# Nanobody designs against ribosomal protein bS6

The target is the small ribosomal subunit protein bS6 from the Terrabacteria group.

Target sequence: MRQYELMCILNPDLEESRIDEIVNRFQEIVRNNGGEVQGVDKWGKKRLAYPIKRFHDGYYVVMNFTGNNELLKELDRIAKITEENLRHIIVRRD

Starting nanobody, numbered sequentially along the chain: QVQLQESGGGLVQAGGSLRLSCAASGRISSFYEMGWFRQAPGKEREFVTAIFIATGDTNYADSVKGRFTISRDNAKNTAYLQMNSLKPEDTAVYYCAGWEIGSKRPSFVEIYWGQGTQVTVSS

Predicted starting complex, target first:
């Protein structure tokens, strides 16, 4: 088990309830694949350095978690097919 | 402190090519993305291209698609910009950028900038 950080940039126009649904789904993927969620930080809406899918702002969320390669592949797969997710990155923190 | 150093700028005739380099130095950086912006005289800095370091995924401004190619050499902590079919409109100072996730809570994306390198395309 290694420590990771997921950063997502979500559609900035989402209602808070939809943001919570997306974040909860990512947390469930971690837990259901043998990981542990260590924290979630909603950084909120920020101006992007460049437009992504024509958005000039994005809603940033950071999740810290433990997991393995299989978990990362599944989390990456689900993040990629989540329409409201403009970009994401997973980095190792240990 | 991380420093970004651009190189490869210069004067070139329209239709020509240049290759820019951007090397990160100082502390070992953990950039997840590197890229290029440019600023022409009297204009705001605009995005040119960027590359995800881990995956190689790229993004291009519409104005440079098909003419510019970004690449990276992870072993050297360096990003490259191959600029082909250059036009006078590409004349600008080109700035390298690096994106890093900050280490303190709450975490932020931090953007590091190089000092810039001049590209001049003559007709």
């Amino acid at each position: 088990m290694r420590q990771y950080e997921l950063m997502c940039i979500l559609n900035p126009d989402l209602e808070e309830s939809r943001i919570d649904e997306i974040v909860n789904r990512f947390q469930e993927i971690v837990r259901n694949n043998g990981g542990e969620v260590q924290g979630v930080d909603k950084w909120g809406k920020k101006r992007l350095a460049y437009p992504i899918k024509r958005f000039h702002d994005g809603y940033y969320v950071v999740m810290n978690f433990t997991g393995n390669n299989e978990l990362l592949k599944e989390l990456d797969r689900i993040a990629k097919i989540t329409e409201e997710n403009l970009r994401h990155i997973i980095v190792r923190r240990d | 402190q991380v420093q970004l150093q651009e190189s490869g700028g210069g004067l070139v005739q329209a239709g020509g090519s240049l290759r820019l380099s951007c090397a990160a130095s100082g502390r070992i950086s953990s950039f997840y993305e590197m890229g290029w912006f440019r600023q022409a005289p009297g204009k705001e800095r605009e995005f040119v291209t960027a590359i995800f370091i881990a995956t190689g995924d790229t993004n291009y401004a519409d104005s440079v698609k098909g003419r510019f190619t970004i690449s990276r050499d992870n072993a050297k902590n360096t990003a490259y910009l191959q600029m082909n079919s250059l036009k006078p409109e590409d004349t600008a100072v080109y700035y390298c950028a690096g994106w890093e996730i900050g280490s303190k809570r709450p975490s932020f994306v931090e953007i590091y900038w190089g000092q810039g390198t001049q590209v001049t395309v003559s007709s």

Every structure and every effect on binding below comes from a model's predictions, and none is measured.

## CDR3 against the target's strands

Design 1 makes the changes P106Y/F108G in the binder's CDR3, where Pro106 and Phe108 each only graze the target's Trp43. The variant's predicted grip on the target neither tightens nor loosens appreciably, so the starting nanobody remains the running best. Tyr106 finds no lasting partner, Gly108 still grazes Trp43, and the binder's Ser107 loses its backbone hydrogen bond to Trp43. Neither original side chain seems essential, although opposing effects could be cancelling.

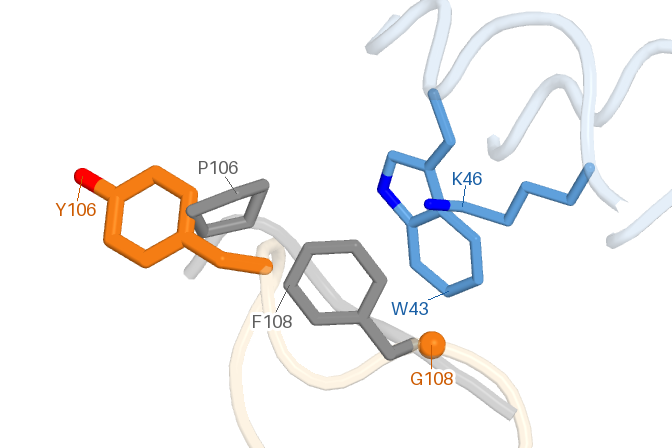
P106Y/F108G near the target's Trp43 and Lys46, with old side chains in gray, new ones in orange and target residues in blue. In every panel, a dashed line is a polar contact in that particular model; the text goes by what most predictions agree on, which may be fewer bonds.

Design 2 is I101E, at a CDR3 isoleucine that rests against the target's Met7. With I101E, the nanobody likely ranks below the running best as a binder, and the change is dropped. The model cannot place this variant with confidence. A plausible reason is that a carboxylate gives up water to sit beside methionine and replaces the nonpolar packing poorly.

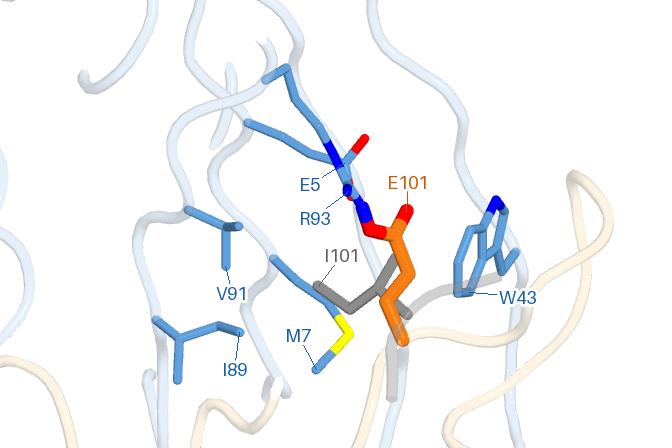
I101E with the target's Glu5, Met7, Trp43, Ile89, Val91 and Arg93.

Design 3 is S107R. The binder's Ser107 lies against the target's Trp43 and hydrogen-bonds to it through the backbone. The predicted change in binding is an increase, and S107R becomes the running best. Arg107 packs against the target's Asp41 and Trp43, forms a salt bridge with Asp41 and makes a backbone hydrogen bond to Lys46, while the binder's framework Phe37 loses touch with the target's Ala49. Arginine probably suits this spot because its long stem can lie along the indole ring while its charged tip reaches an acid.

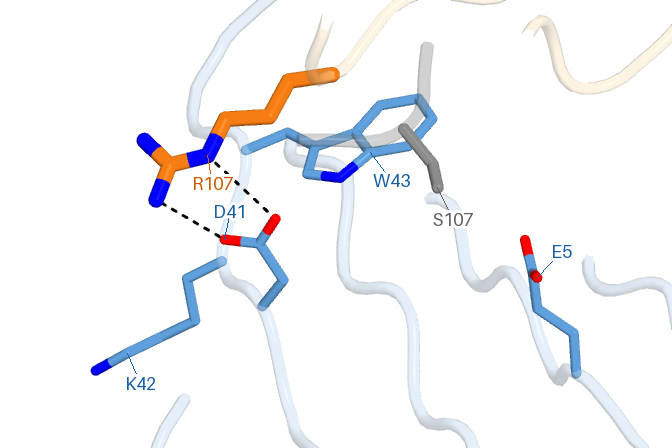
S107R with the target's Glu5, Asp41, Lys42 and Trp43.

Design 4 is V109Y, at a CDR3 valine that sits against the target's Met7 and Trp43 in the running best. From what the model says, V109Y likely diminishes binding, so valine stays. No reliable pose emerges. The space beside these target residues may fit a compact branched side chain but not a phenol ring.

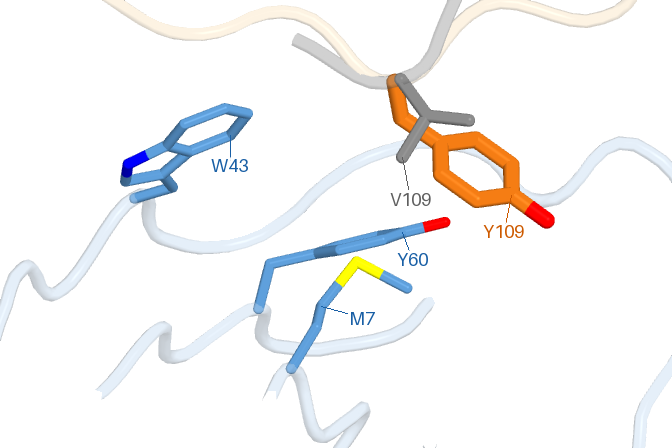
V109Y with the target's Met7, Trp43 and Tyr60.

Design 5 is R107F, replacing the binder arginine that engages the target's Asp41, Trp43 and Lys46. The modelled grip of the R107F variant loosens, and arginine is kept. Phe107 packs against the target's Trp43 and Val62 and hydrogen-bonds to Trp43 through its backbone, while the binder's Arg105 picks up a salt bridge with Asp41. Aromatic packing, even with a neighbour supplying the charge, apparently falls short of what arginine offers here.

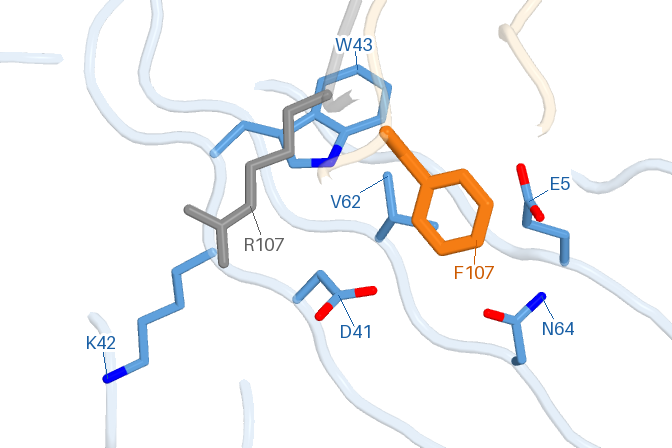
R107F with the target's Glu5, Asp41, Lys42, Trp43, Val62 and Asn64.

Design 6 is I101V. In the running best, the binder's Ile101 touches the target's Met7, Trp43 and Ile89. With I101V, the nanobody likely ranks below the running best as a binder, and isoleucine stays. The variant's placement is uncertain. Valine is nonpolar but a carbon shorter, so this result and I101E together suggest that the position needs reach as well as hydrophobicity.

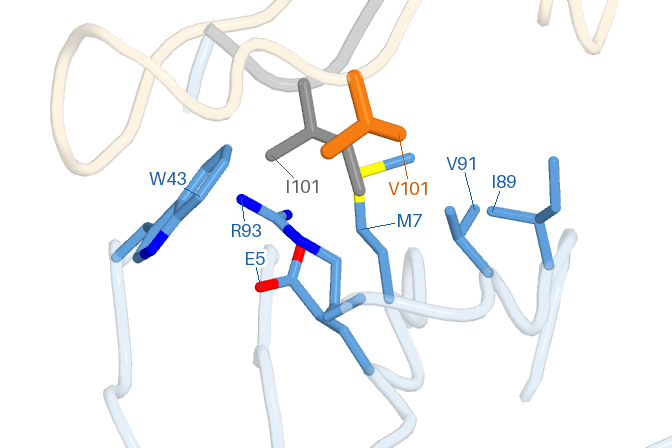
I101V with the target's Glu5, Met7, Trp43, Ile89, Val91 and Arg93.

Design 7 is R107N, again at the binder arginine that lies along the target's Trp43 and pairs with Asp41. The computed effect on binding is a decrease, and the change is set aside. The model settles on no trustworthy pose. Asparagine can donate hydrogen bonds, but it is short and neutral, so it probably reproduces neither the packing nor the charge pairing.

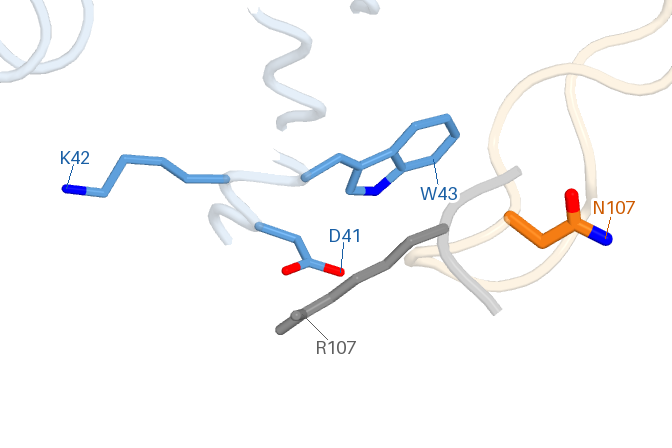
R107N, laid onto the earlier design's pose, with the target's Asp41, Lys42 and Trp43.

## CDR3 at the rim of the interface

Design 8 is F108T, at the binder phenylalanine that only brushes the target's Trp43. By the model's account, F108T likely enhances binding, and it joins S107R in the running best. Thr108 brushes Trp43 just as lightly, so the contacts do not explain the gain. A small, polar, branched residue may favor a useful loop shape, which the glycine tried alongside P106Y might not.

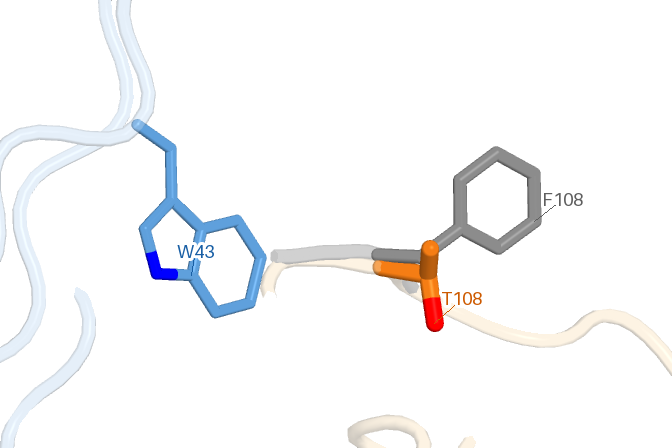
F108T beside the target's Trp43.

Design 9 is K104R, at a CDR3 lysine with no persistent contact with the target. The predicted grip of the K104R variant is essentially unchanged, and lysine stays. Arg104 finds no partner either. Exchanging one positive side chain for another probably matters little when neither engages the target.

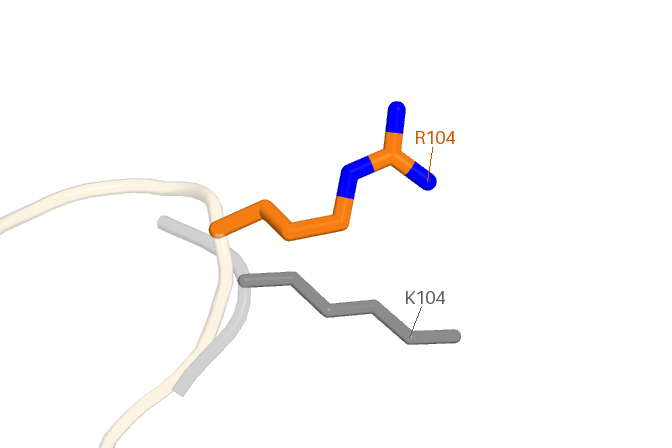
K104R, with no target residue close enough to be drawn.

## CDR1 and CDR2 near the target's Arg87 and Ile89

Design 10 is F52Y, at a CDR2 phenylalanine that lies against the target's Arg87 and Ile89. With F52Y, the nanobody likely ranks alongside the running best as a binder, and the change is not carried forward. Tyr52 keeps the packing and adds a hydrogen bond to Arg87, and the binder's Val109 gains contact with the target's Tyr60. Meanwhile the binder's Arg107 leaves the target's Asp41 and Lys46 for a salt bridge with Glu5, close to the like charge of Arg93. The gains and losses may offset each other, or the shared aromatic ring may simply be what matters.

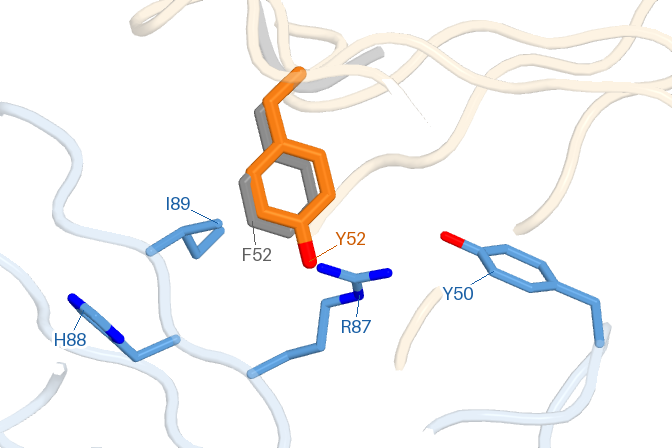
F52Y with the target's Tyr50, Arg87, His88 and Ile89.

Design 11 combines Y32N/F52I. The binder's Tyr32, in CDR1, covers the target's Met7 and Ile89, while Phe52 covers Arg87 and Ile89. The predicted change in binding is a large decrease, and both rings are retained. The model finds no dependable pose. Removing both probably uncovers much of the nonpolar surface around Ile89, but the loss cannot be assigned to either change alone.

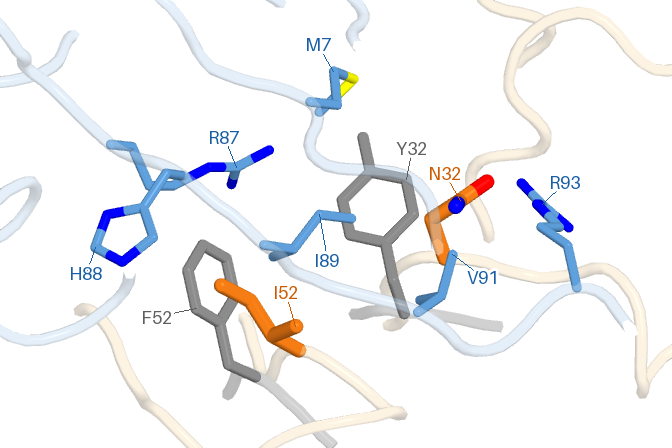
Y32N/F52I with the target's Met7, Arg87, His88, Ile89, Val91 and Arg93.

## Around the target's Asp41 and Arg87

Design 12 is R107A, trimming the binder side chain that meets the target's Asp41 and Trp43 down to a methyl group. From what the model says, R107A likely diminishes binding sharply, so arginine stays. The nanobody shifts on the target. Ala107 makes backbone hydrogen bonds to the target's Asp41 and Trp43 and touches Val62, and the binder's Val109 comes off Met7. Backbone bonds do not appear to make up for the missing side chain. Since serine, phenylalanine and asparagine also trail arginine, length combined with positive charge is the likely requirement.

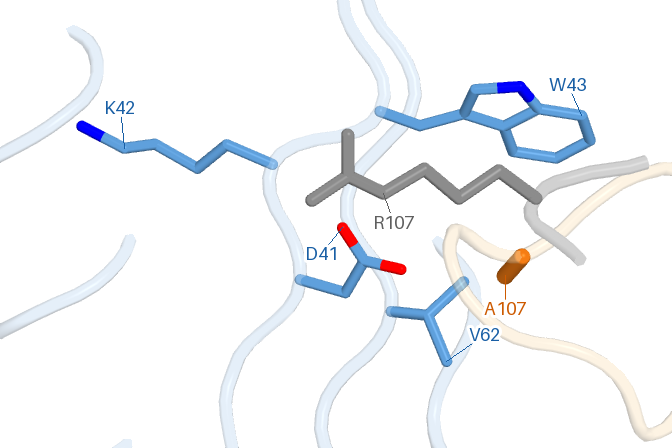
R107A with the target's Asp41, Lys42, Trp43 and Val62.

Design 13 combines T55S/N59S in CDR2. The binder's Thr55 has no regular contact with the target, and Asn59 only skims the target's Tyr50 and Arg87. The modelled grip of the T55S/N59S variant tightens, and both changes enter the running best. Ser55 remains out of contact, while Ser59 hydrogen-bonds to Arg87. The binder's Arg107 again trades the target's Asp41 and Lys46 for Glu5, near Arg93. A short hydroxyl side chain may meet Arg87 at a better distance than the amide does, though neither change is tested alone.

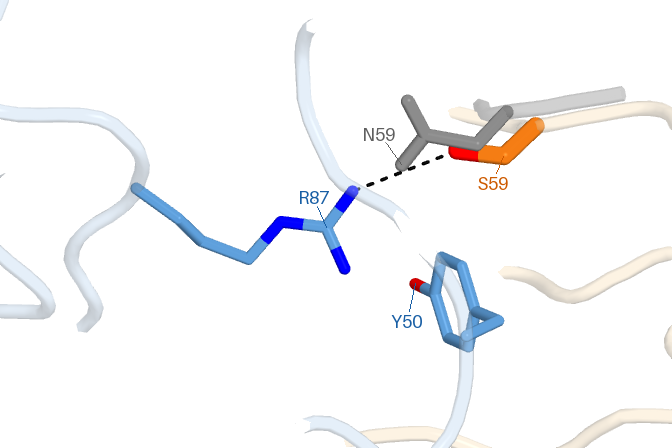
N59S with the target's Tyr50 and Arg87.

Design 14 is P106S, at a CDR3 proline that makes no sustained target contact in the running best. With P106S, the nanobody likely ranks above the running best as a binder, and it takes that place. Ser106 makes no sustained contact either, but the neighbouring Arg107 leaves the target's Glu5 and Arg93, regains its Asp41 salt bridge and its backbone bond to Lys46, and adds a hydrogen bond to the backbone of Lys42. The binder's Phe37 loses contact with the target's Ala49. Serine may let the loop seat Arg107 better. Removing proline is not necessarily enough, since P106Y/F108G brings no predicted gain in an earlier background.

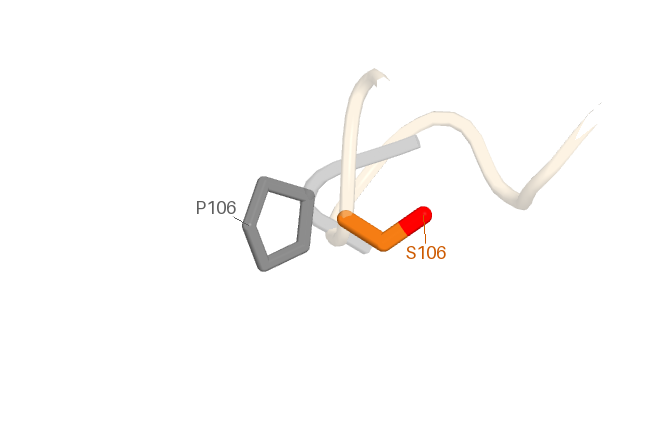
P106S, with no target residue near enough to be shown.

## The target's loops at Arg93 and Tyr50

Design 15 is S30D, at a CDR1 serine that lightly touches the target's Arg93. The computed effect on binding is a steep decrease, and serine is kept. Asp30 forms no salt bridge with Arg93, nor any other steady contact. The binder's Phe37 gains contact with the target's Tyr50, but in CDR3, Ile101 loses the target's Ile89, Val109 loses Met7 and Arg107 loses its bond to Lys42. The unpaired charge may disturb how the loops sit, although the local contacts do not show how.

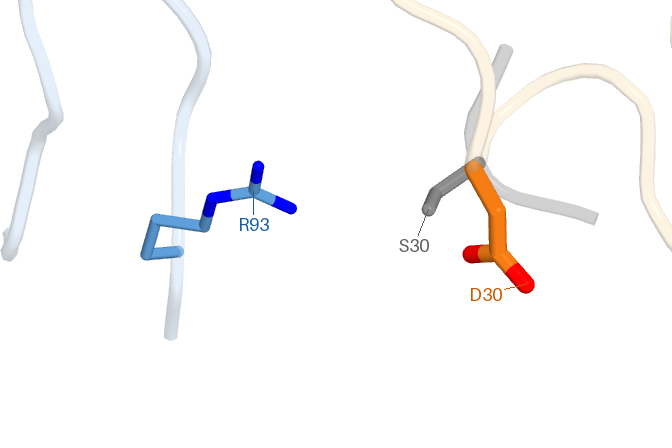
S30D beside the target's Arg93.

Design 16 combines W99Y/S103P in CDR3. The binder's Trp99 lies against the target's Ala49 and Tyr50, and Ser103 just reaches Trp43. According to the model, W99Y/S103P likely diminishes binding greatly, and neither change is kept. Tyr99 holds Ala49 but loses Tyr50, Pro103 has no stable contact, and the binder's Arg107 loses its bond to the target's Lys42. The smaller ring may cover too little of the target's loop, proline may distort CDR3, or both.

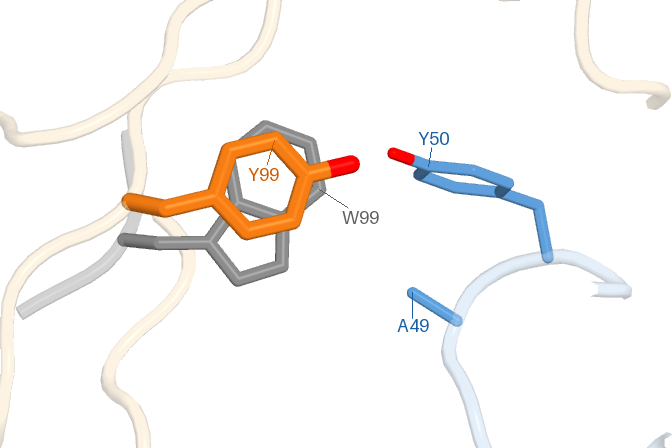
W99Y with the target's Ala49 and Tyr50.

## What the predictions favor against bS6

The best design overall is design 14, carrying T55S/N59S/P106S/S107R/F108T. It is predicted to bind far better than the starting nanobody, and its interface is modelled with confidence.

Its sequence: QVQLQESGGGLVQAGGSLRLSCAASGRISSFYEMGWFRQAPGKEREFVTAIFIASGDTSYADSVKGRFTISRDNAKNTAYLQMNSLKPEDTAVYYCAGWEIGSKRSRTVEIYWGQGTQVTVSS

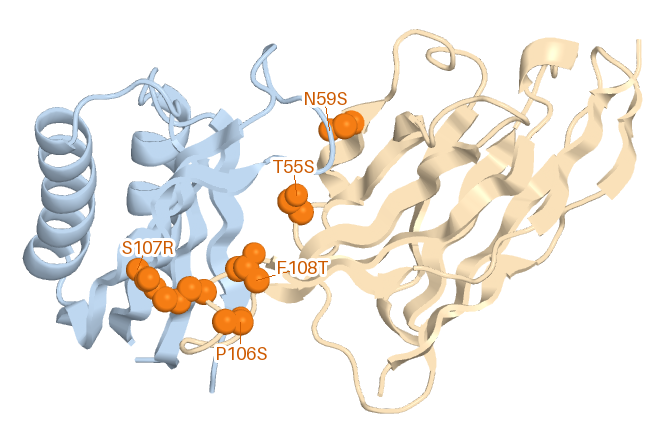
The whole final complex, with the target in pale blue, the binder in pale orange and side chains that differ from the start as orange spheres.

The predictions favor close nonpolar packing on the target's strands. The binder's Ile101 spans the target's Glu5, Met7, Trp43, Ile89 and Val91, and its compact Val109 meets Met7 and Tyr60. Aromatic rings at binder positions 32 and 52 cover the area around the target's Ile89, with phenylalanine and tyrosine about equal at 52. The target's Tyr50 is enclosed by the binder's Glu33, Phe47, Ala50 and Trp99, though of these only Trp99 is varied, and never alone.

Among polar contacts, the predictions favor a long, positive arginine at binder position 107, lying along the target's Trp43 and pairing with Asp41. The target's Arg87 takes a salt bridge from the binder's Glu33 and a hydrogen bond from Ser59. Small polar residues are favored at binder positions 106 and 108, probably for their effect on the loop.

The changes to avoid, as predicted, are an acid or a shorter side chain at binder position 101, a bulky ring at 109, a neutral residue at 107, aspartate at 30, the loss of both rings at 32 and 52, and the pair W99Y/S103P.